Interviewer: How does a small helical binder cover a surface where charged and polar side chains sit among hydrophobic ones, across both helices and strands? That is the problem posed by this target, a bacterial HTH arsR-type domain-containing protein.

The target sequence is: MEKYNQINREHTHSHSTPIEEYPIGEETLYNLAELFKVFGDPTRIRILYALSAQELCVQDIADTLSMTQSAISHQLRILKQMSLVKYRRDGKTVYYSLADDHVSTIMKQGLEHVCE

The starting minibinder, 93 residues long, is: VSEEEKDALIEEAFRLLDEADVELFEAKKEVRRSGSREAEEAYEAWFLQGIALDVLAIRLIKEPNDEDYRALKRVIARLLELRDRVIEVLRRQ

Computed backbone of the complex, before any changes:
Amino acid sequence: MEKYNQINREHTHSHSTPIEEYPIGEETLYNLAELFKVFGDPTRIRILYALSAQELCVQDIADTLSMTQSAISHQLRILKQMSLVKYRRDGKTVYYSLADDHVSTIMKQGLEHVCE
Amino acid sequence: VSEEEKDALIEEAFRLLDEADVELFEAKKEVRRSGSREAEEAYEAWFLQGIALDVLAIRLIKEPNDEDYRALKRVIARLLELRDRVIEVLRRQ
């Protein structure tokens, strides 16, 4: 009975077509690897952590991390290129925040794993 | 130069940076596939020009002045030139 059920599950699995609906090509895996390389930098992680709490302007981020505004702007552009942060202009100040809830979720999961 | 003109240029600068970031992401793939040092150098110049543009736009927001306004116009023009250079280099493969 168990052997027969296992064989039936393997044959029944051939009825499923999940691969056709969500194919993962070489380009998608490359983009995923690039995303994790961006997360894999201590400075960029500190920026993302600071932004997880609130919107910050470039000067506030620079002060928090004890870095120059130019160095922070460089890192923010890398993060923005990967859609990890977004910005808005408010008069004489440009504010940055996490791009969406996916970024927060990735940060949370990574932190939970490391802190276990 | 009026404050309205300065604000309009700043908004254009950020719009152009957003477009460049999408284009840079896609171009990086083609540069990698090419294996070309010329393409890598052109790509780097284009990326660095975007940083210069960002820094200058933020400075103009904080302290509006005509010299930075004119400099930002020149930096934008250079950004577009460097983009075109990357496209040309990649076409030659």
């Amino acid at each position: 009975m168990e052997k027969y059920n296992q064989i039936n599950r393997e044959h029944t699995h051939s009825h499923s077509t999940p691969i056709e609906e969500y194919p993962i090509g070489e380009e998608t895996l490359y983009n995923l690897a690039e995303l994790f390389k961006v997360f894999g930098d201590p400075t960029r992680i500190r920026i993302l952590y600071a932004l997880s709490a609130q919107e910050l302007c470039v000067q506030d981020i620079a002060d928090t991390l004890s870095m120059t505004q130019s160095a922070i702007s460089h890192q923010l552009r890398i993060l923005k290129q990967m859609s990890l942060v977004k910005y808005r202009r408010d008069g004489k100040t440009v504010y940055y925040s996490l791009a969406d809830d996916h970024v927060s979720t990735i940060m949370k999961q990574g932190l939970e794993h490391v802190c276990e | 130069v009026s404050e309205e003109e300065k604000d309009a240029l700043i908004e254009e600068a950020f719009r152009l940076l957003d477009e460049a970031d999408v284009e840079l992401f896609e171009a990086k793939k083609e540069v990698r596939r090419s294996g070309s040092r010329e393409a890598e150098e052109a790509y780097e110049a284009w990326f660095l020009q975007g940083i210069a543009l960002d820094v200058l736009a933020i400075r103009l927001i904080k302290e509006p002045n005509d010299e930075d306004y004119r400099a930002l116009k020149r930096v934008i023009a250079r950004l577009l030139e460097l983009r075109d250079r990357v496209i040309e280099v990649l076409r030659r493969q």

Designer: It has to bury hydrophobic surface while finding partners for the polar groups it covers. The binder meets the target with its first two helices. All structures and outcomes here are computed, not measured.

Interviewer: Round one changes the binder's Ile61 to Tyr. What happens?

Designer: Ile61, in helix 2, rests against target Arg89 and Lys92. The mutation is predicted to be beneficial and is carried forward. Tyrosine keeps those contacts, adds target Gly91, Thr93 and Val94, and hydrogen-bonds to the backbone of Asp90 and Gly91. A ring with a polar tip probably suits this turn between strands, although binder Asp7 and Asp18 lose salt bridges.

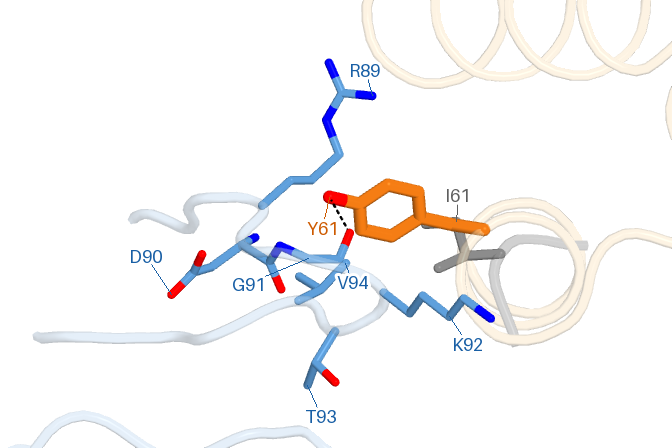
Ile61 (gray) to Tyr (orange), with target residues Arg89 through Val94 in blue. Here and below, any dashes link polar atoms that lie close in one sampled model; the discussion ignores those that don't recur across predictions.

Interviewer: What about Leu24 to Ile, in helix 1?

Designer: Leu24 only grazes target Arg77 and Gln81. The variant underperforms the best design so far in silico. Isoleucine settles against Gln81, but binder Phe47 loses contact with target Ile78, so branching near the backbone may disturb nearby packing.

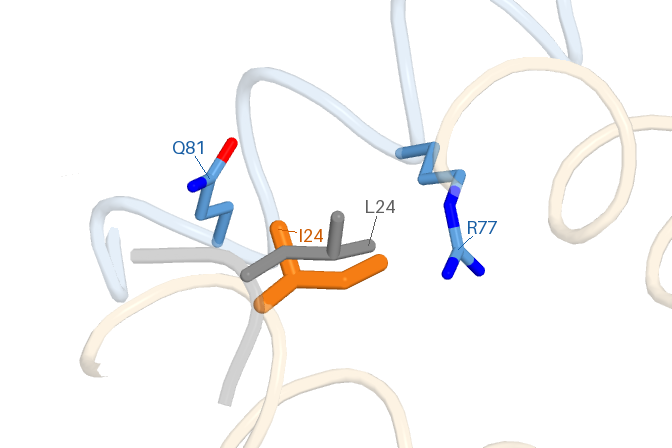
Leu24 to Ile, beside target Arg77 and Gln81.

Interviewer: And Phe47 to Tyr?

Designer: Phe47, in helix 2, lies against target His74, Arg77, Ile78 and Gln81. Adding a hydroxyl is predicted to be strongly deleterious. No reliable binding arrangement emerges, so I can only infer that this spot has no room or partner for it.

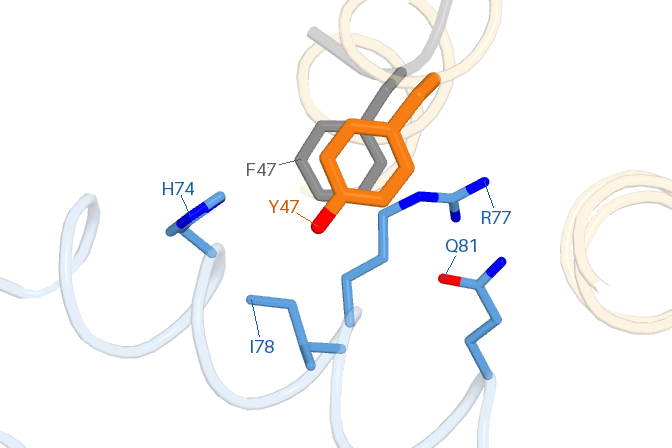
Phe47 to Tyr, with target His74, Arg77, Ile78 and Gln81.

Interviewer: How does Asp18 to Val fare?

Designer: Asp18, in helix 1, touches target Tyr87 and hydrogen-bonds to it. Valine is computed to be highly unfavorable, leaving the binder's placement uncertain. Its side chain cannot make that hydrogen bond, which is a plausible cause.

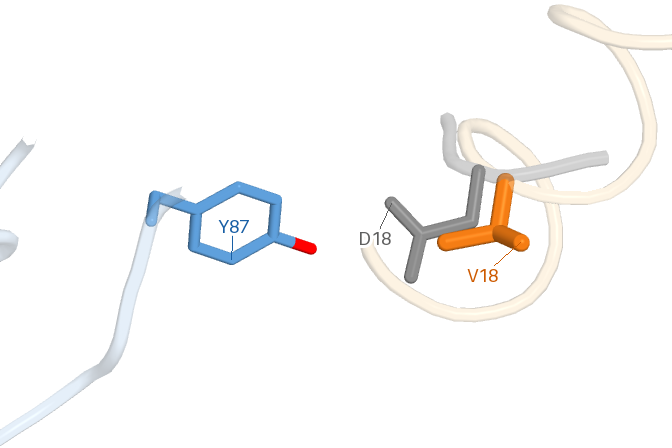
Asp18 to Val, overlaid on the earlier design's pose beside target Tyr87.

Interviewer: Round five takes Ile10 to Glu.

Designer: Ile10, in helix 1, just brushes target Arg89. The mutation is predicted to be very harmful, and no dependable complex is modelled. So slight a contact doesn't explain this; perhaps isoleucine supports the binder's own fold.

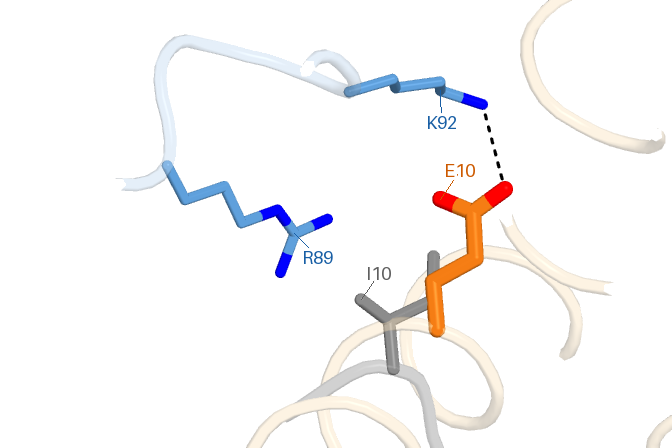
Ile10 to Glu, near target Arg89 and Lys92.

Interviewer: What does Ala20 to Glu do?

Designer: Ala20, also in helix 1, hardly reaches target Arg77. The change is predicted to be neutral and is not kept. Glutamate stays at the fringe of Arg77 without forming a salt bridge, which may be why the charge adds nothing.

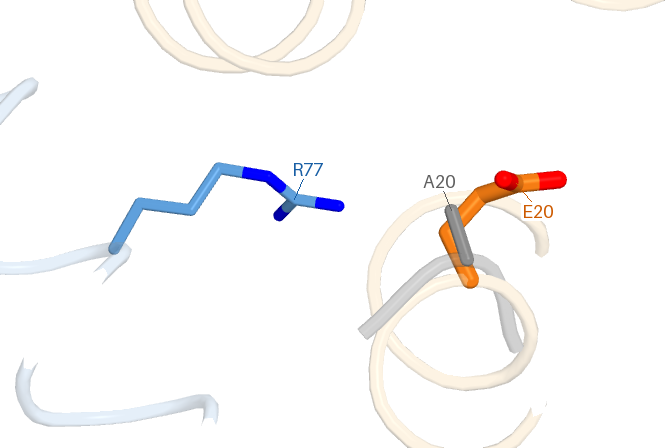
Ala20 to Glu, near target Arg77.

Interviewer: And Ile51 to Val, in helix 2?

Designer: In the best design so far, Ile51 leans on target His74. Valine outperforms it by a wide margin in silico and is kept. It contacts both His74 and Arg77, while binder Leu24 now meets target Gln81 and binder Asp54 meets Arg77. The smaller side chain probably lets the helices sit closer.

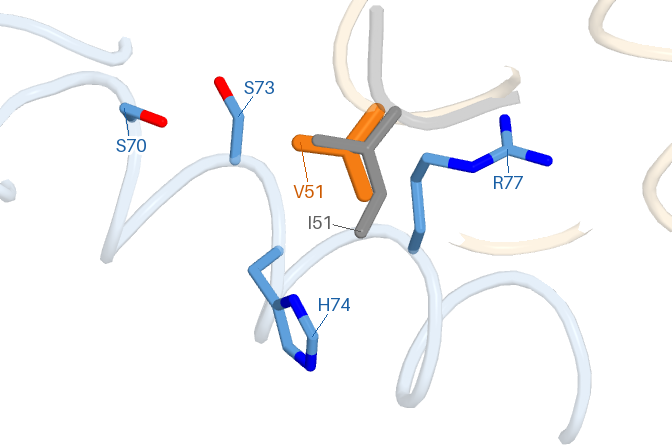
Ile51 to Val, with target Ser70, Ser73, His74 and Arg77.

Interviewer: What follows from Phe14 to Asp?

Designer: Phe14, in helix 1, covers Tyr87, Arg89 and Val94 on the target's strands. Aspartate is predicted to be severely deleterious, and the binder cannot be placed with confidence. A short, charged group presumably cannot replace the ring's packing.

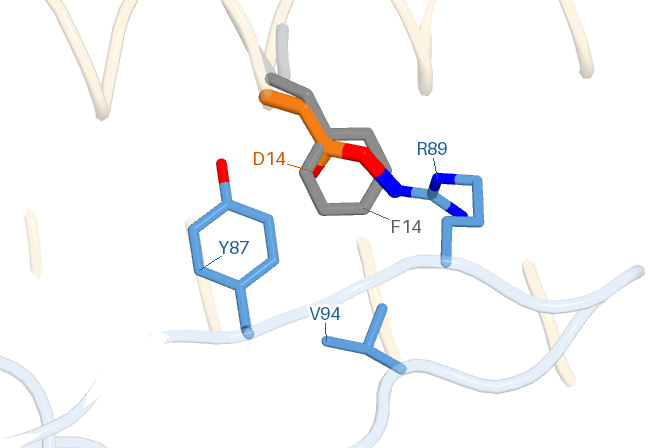
Phe14 to Asp, with target Tyr87, Arg89 and Val94.

Interviewer: Round nine changes Leu24 to Gln.

Designer: Leu24 now sits against target Gln81. Glutamine is computed to be favorable, and it joins Tyr61 and Val51 in the best design so far. Its amide hydrogen-bonds to target Arg77 and Gln81, probably matching these polar neighbors in a way neither leucine nor isoleucine can.

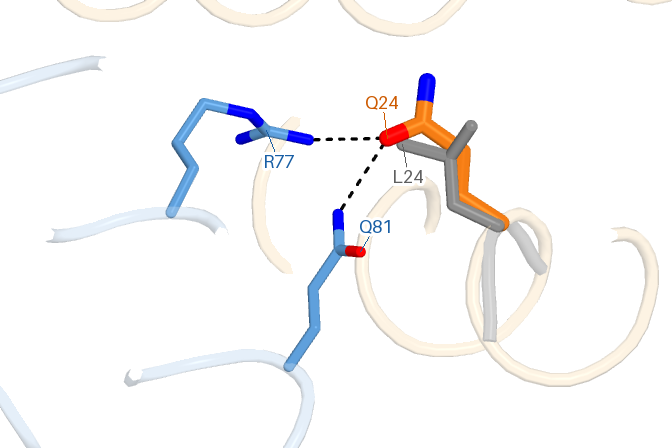
Leu24 to Gln, beside target Arg77 and Gln81.

Interviewer: What about Arg32 to Val?

Designer: Arg32, late in helix 1, forms a salt bridge with target Glu34. The swap is predicted to be harmless but offers no gain, so arginine stays. Valine merely skims target Tyr30. The lost bridge may be worth little, as is common for ion pairs exposed to water.

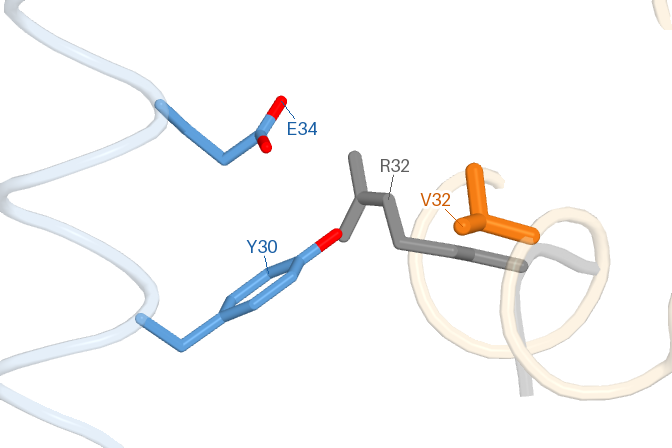
Arg32 to Val, with target Tyr30 and Glu34.

Interviewer: And returning Val51 to Ile?

Designer: Val51 at this stage touches target Ser73, His74 and Arg77. The reversal underperforms in silico. Isoleucine retains only His74, consistent with its extra carbon holding the helices apart.

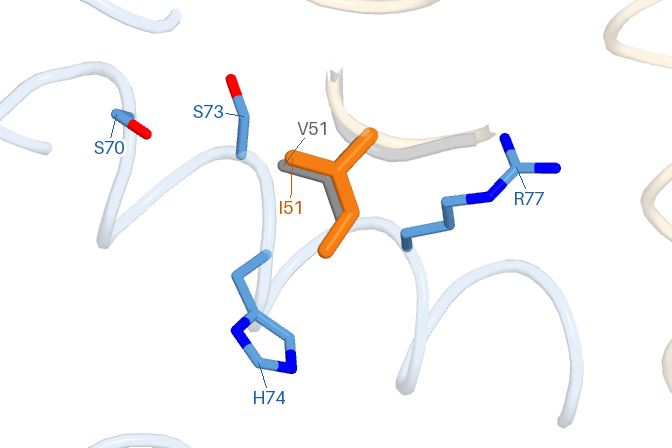
Val51 to Ile, with target Ser70, Ser73, His74 and Arg77.

Interviewer: How about Val51 to Leu?

Designer: Starting from those same valine contacts, leucine is computed to be unfavorable. It still reaches target Ser73, His74 and Arg77, but binder Phe47 loses target Ile78 while gaining a backbone hydrogen bond with Arg77. The added bulk may shift that neighboring ring.

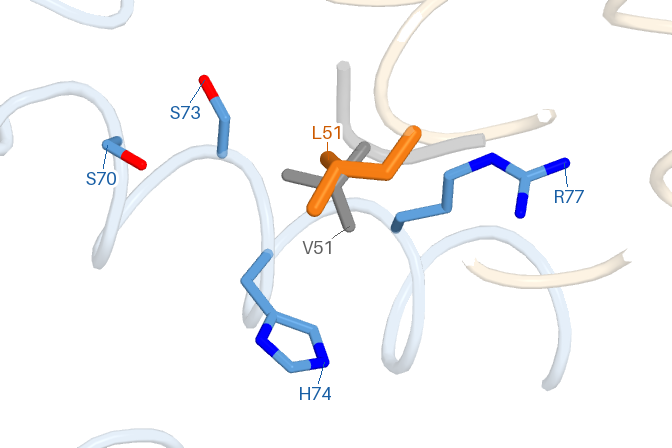
Val51 to Leu, with target Ser70, Ser73, His74 and Arg77.

Interviewer: Round thirteen takes Arg85 to Lys.

Designer: Arg85, in helix 3, has no consistent contact with the target. The mutation is predicted to be neutral and is left behind. Lysine has none either, and keeping the charge away from the interface probably changes little.

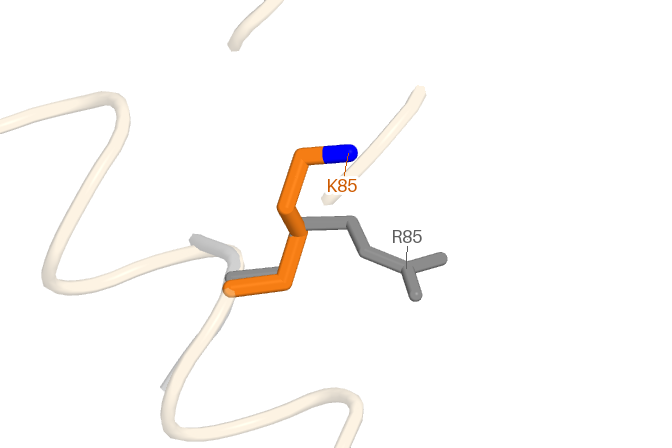
Arg85 to Lys, with no target residue near enough to draw.

Interviewer: What happens with Ile58 to Tyr?

Designer: Ile58, in helix 2, rests on target Val94. Tyrosine is predicted to be harmful. It also touches Val94, but binder Asp54 stops packing against target Arg77, and binder Arg32 loses its bridge to target Glu34. The larger ring may nudge the binder out of position.

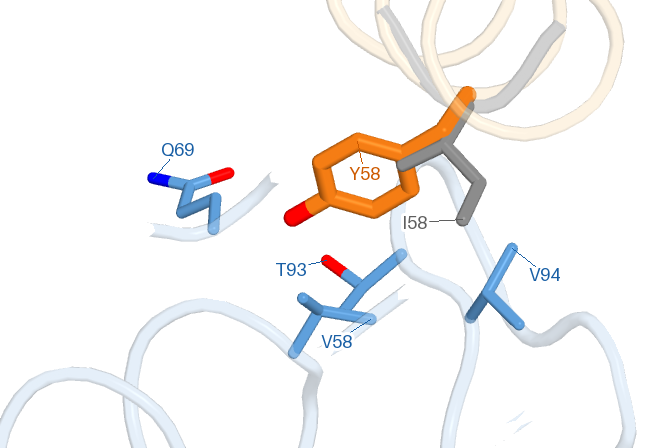
Ile58 to Tyr, with target Val58, Gln69, Thr93 and Val94.

Interviewer: And Phe25 to Lys?

Designer: Phe25, in helix 1, lies against target Met82. Lysine performs about equally in silico and is not adopted. It gives up Met82 and scarcely reaches target Gln81, suggesting that this ring contributes little.

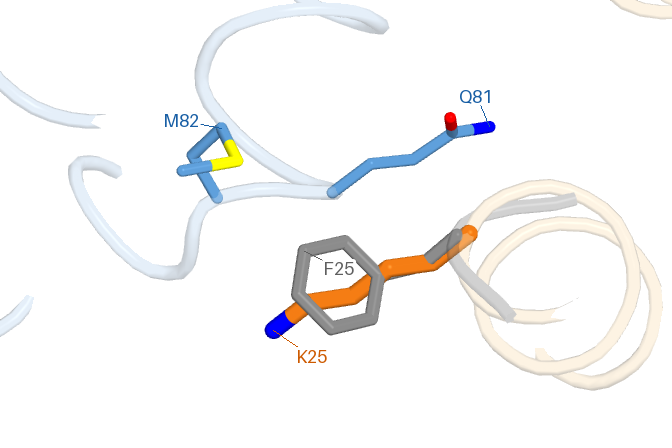
Phe25 to Lys, near target Gln81 and Met82.

Interviewer: How does Val55 to Tyr fare?

Designer: Val55, in helix 2, contacts target Ser70. The mutation is computed to be unfavorable. Tyrosine meets target Gln69 instead, and the binder again loses Asp54's packing and Arg32's salt bridge. Extra bulk along this helix seems to spoil the fit.

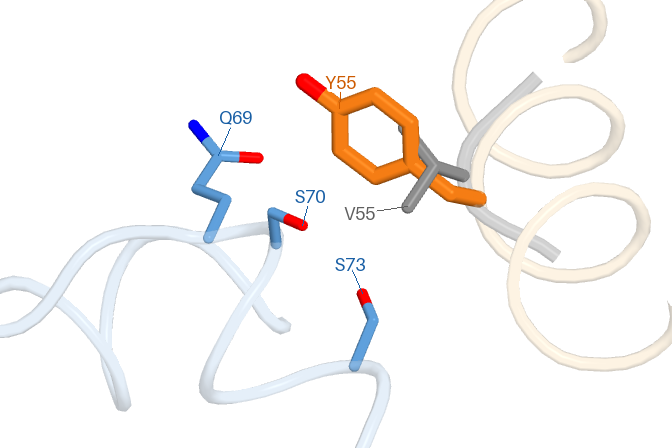
Val55 to Tyr, with target Gln69, Ser70 and Ser73.

Interviewer: What about Gln24 to Asn?

Designer: Gln24 hydrogen-bonds to target Arg77 and Gln81. Shortening it is predicted to be deleterious. Asparagine keeps those bonds and nestles against Gln81, but binder Val51 and Asp54 no longer pack against Arg77. The shorter amide may reach its partners only at the expense of that packing.

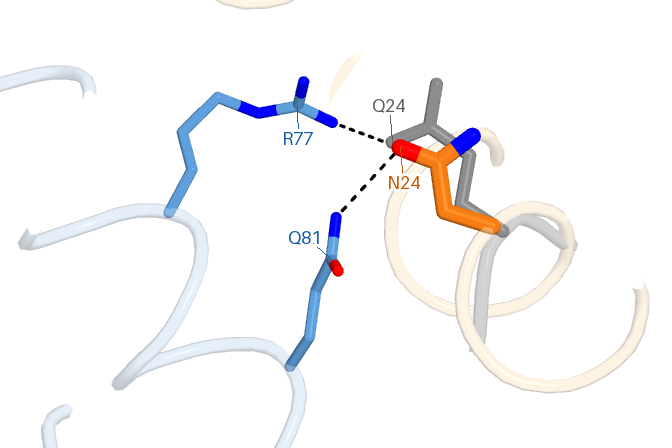
Gln24 to Asn, beside target Arg77 and Gln81.

Interviewer: Round eighteen changes Phe14 to Trp.

Designer: Phe14 still spans target Tyr87, Arg89 and Val94. Tryptophan greatly underperforms in silico. It keeps Arg89 and Val94 but loses Tyr87. Binder Asp18 also stops packing against Tyr87, and binder Glu11 and Arg32 lose salt bridges. The double ring is probably too large.

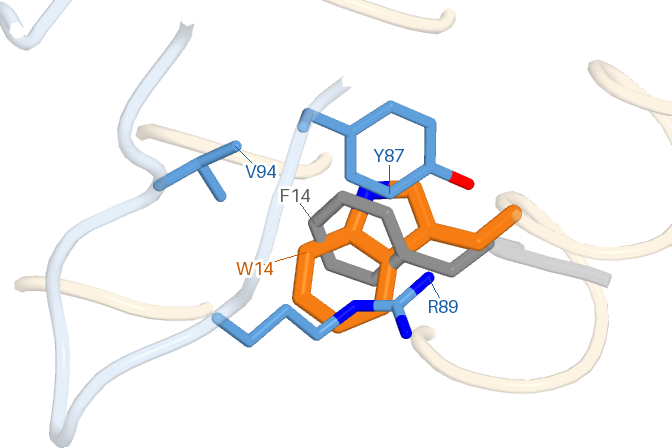
Phe14 to Trp, with target Tyr87, Arg89 and Val94.

Interviewer: And Phe14 to Asp, now with Gln24 in the binder?

Designer: The ring being replaced covers that same patch, and the mutation is again predicted to be very harmful. This time aspartate is modelled in a salt bridge with target Arg89, but binder Glu11 loses its own bridge there, and binder Asp18 and Asp54 lose packing. An ion pair apparently cannot make up for the ring.

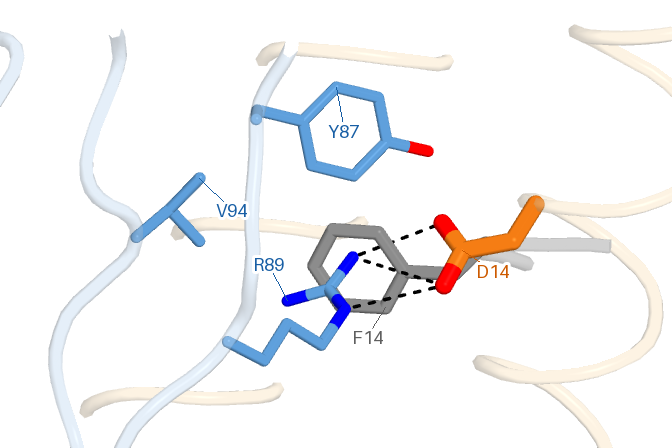
Phe14 to Asp, beside target Tyr87, Arg89 and Val94.

Interviewer: Which design comes out best overall?

Designer: The one combining Ile61 to Tyr, Ile51 to Val and Leu24 to Gln. It far outperforms the start in silico, and its interface is predicted with confidence.

Its sequence is: VSEEEKDALIEEAFRLLDEADVEQFEAKKEVRRSGSREAEEAYEAWFLQGVALDVLAIRLYKEPNDEDYRALKRVIARLLELRDRVIEVLRRQ

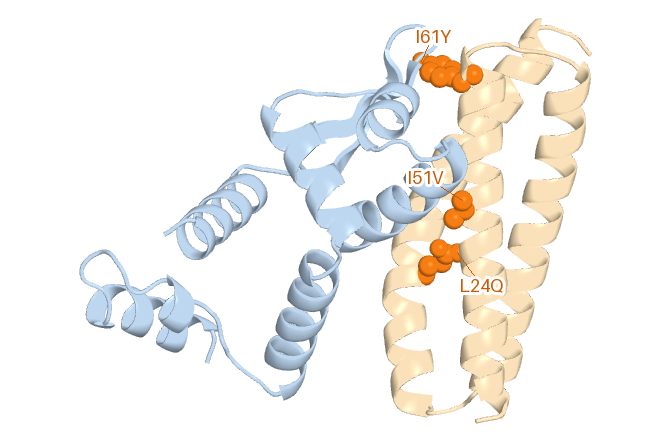
The whole final complex, with the target pale blue, the binder pale orange and side chains that differ from the start as orange spheres.

Interviewer: So what does this target want from a binder?

Designer: Against the target's strands and turn, the predictions favor phenylalanine at binder position 14, a hydrogen-bonding aspartate at 18, and a tyrosine at 61 that reaches the loop backbone. Against the target helix bearing His74 and Arg77, they favor phenylalanine at 47, a small valine at 51, and an amide with glutamine's reach at 24. Binder positions 20, 25, 32 and 85 tolerate the mutations tried.

The predictions argue against extra bulk at 51, 55 and 58, a hydroxyl on the ring at 47, valine at 18, glutamate at 10, and either aspartate or tryptophan at 14. They favor side chains matched in size as well as chemistry, so that making one contact does not cost its neighbors theirs.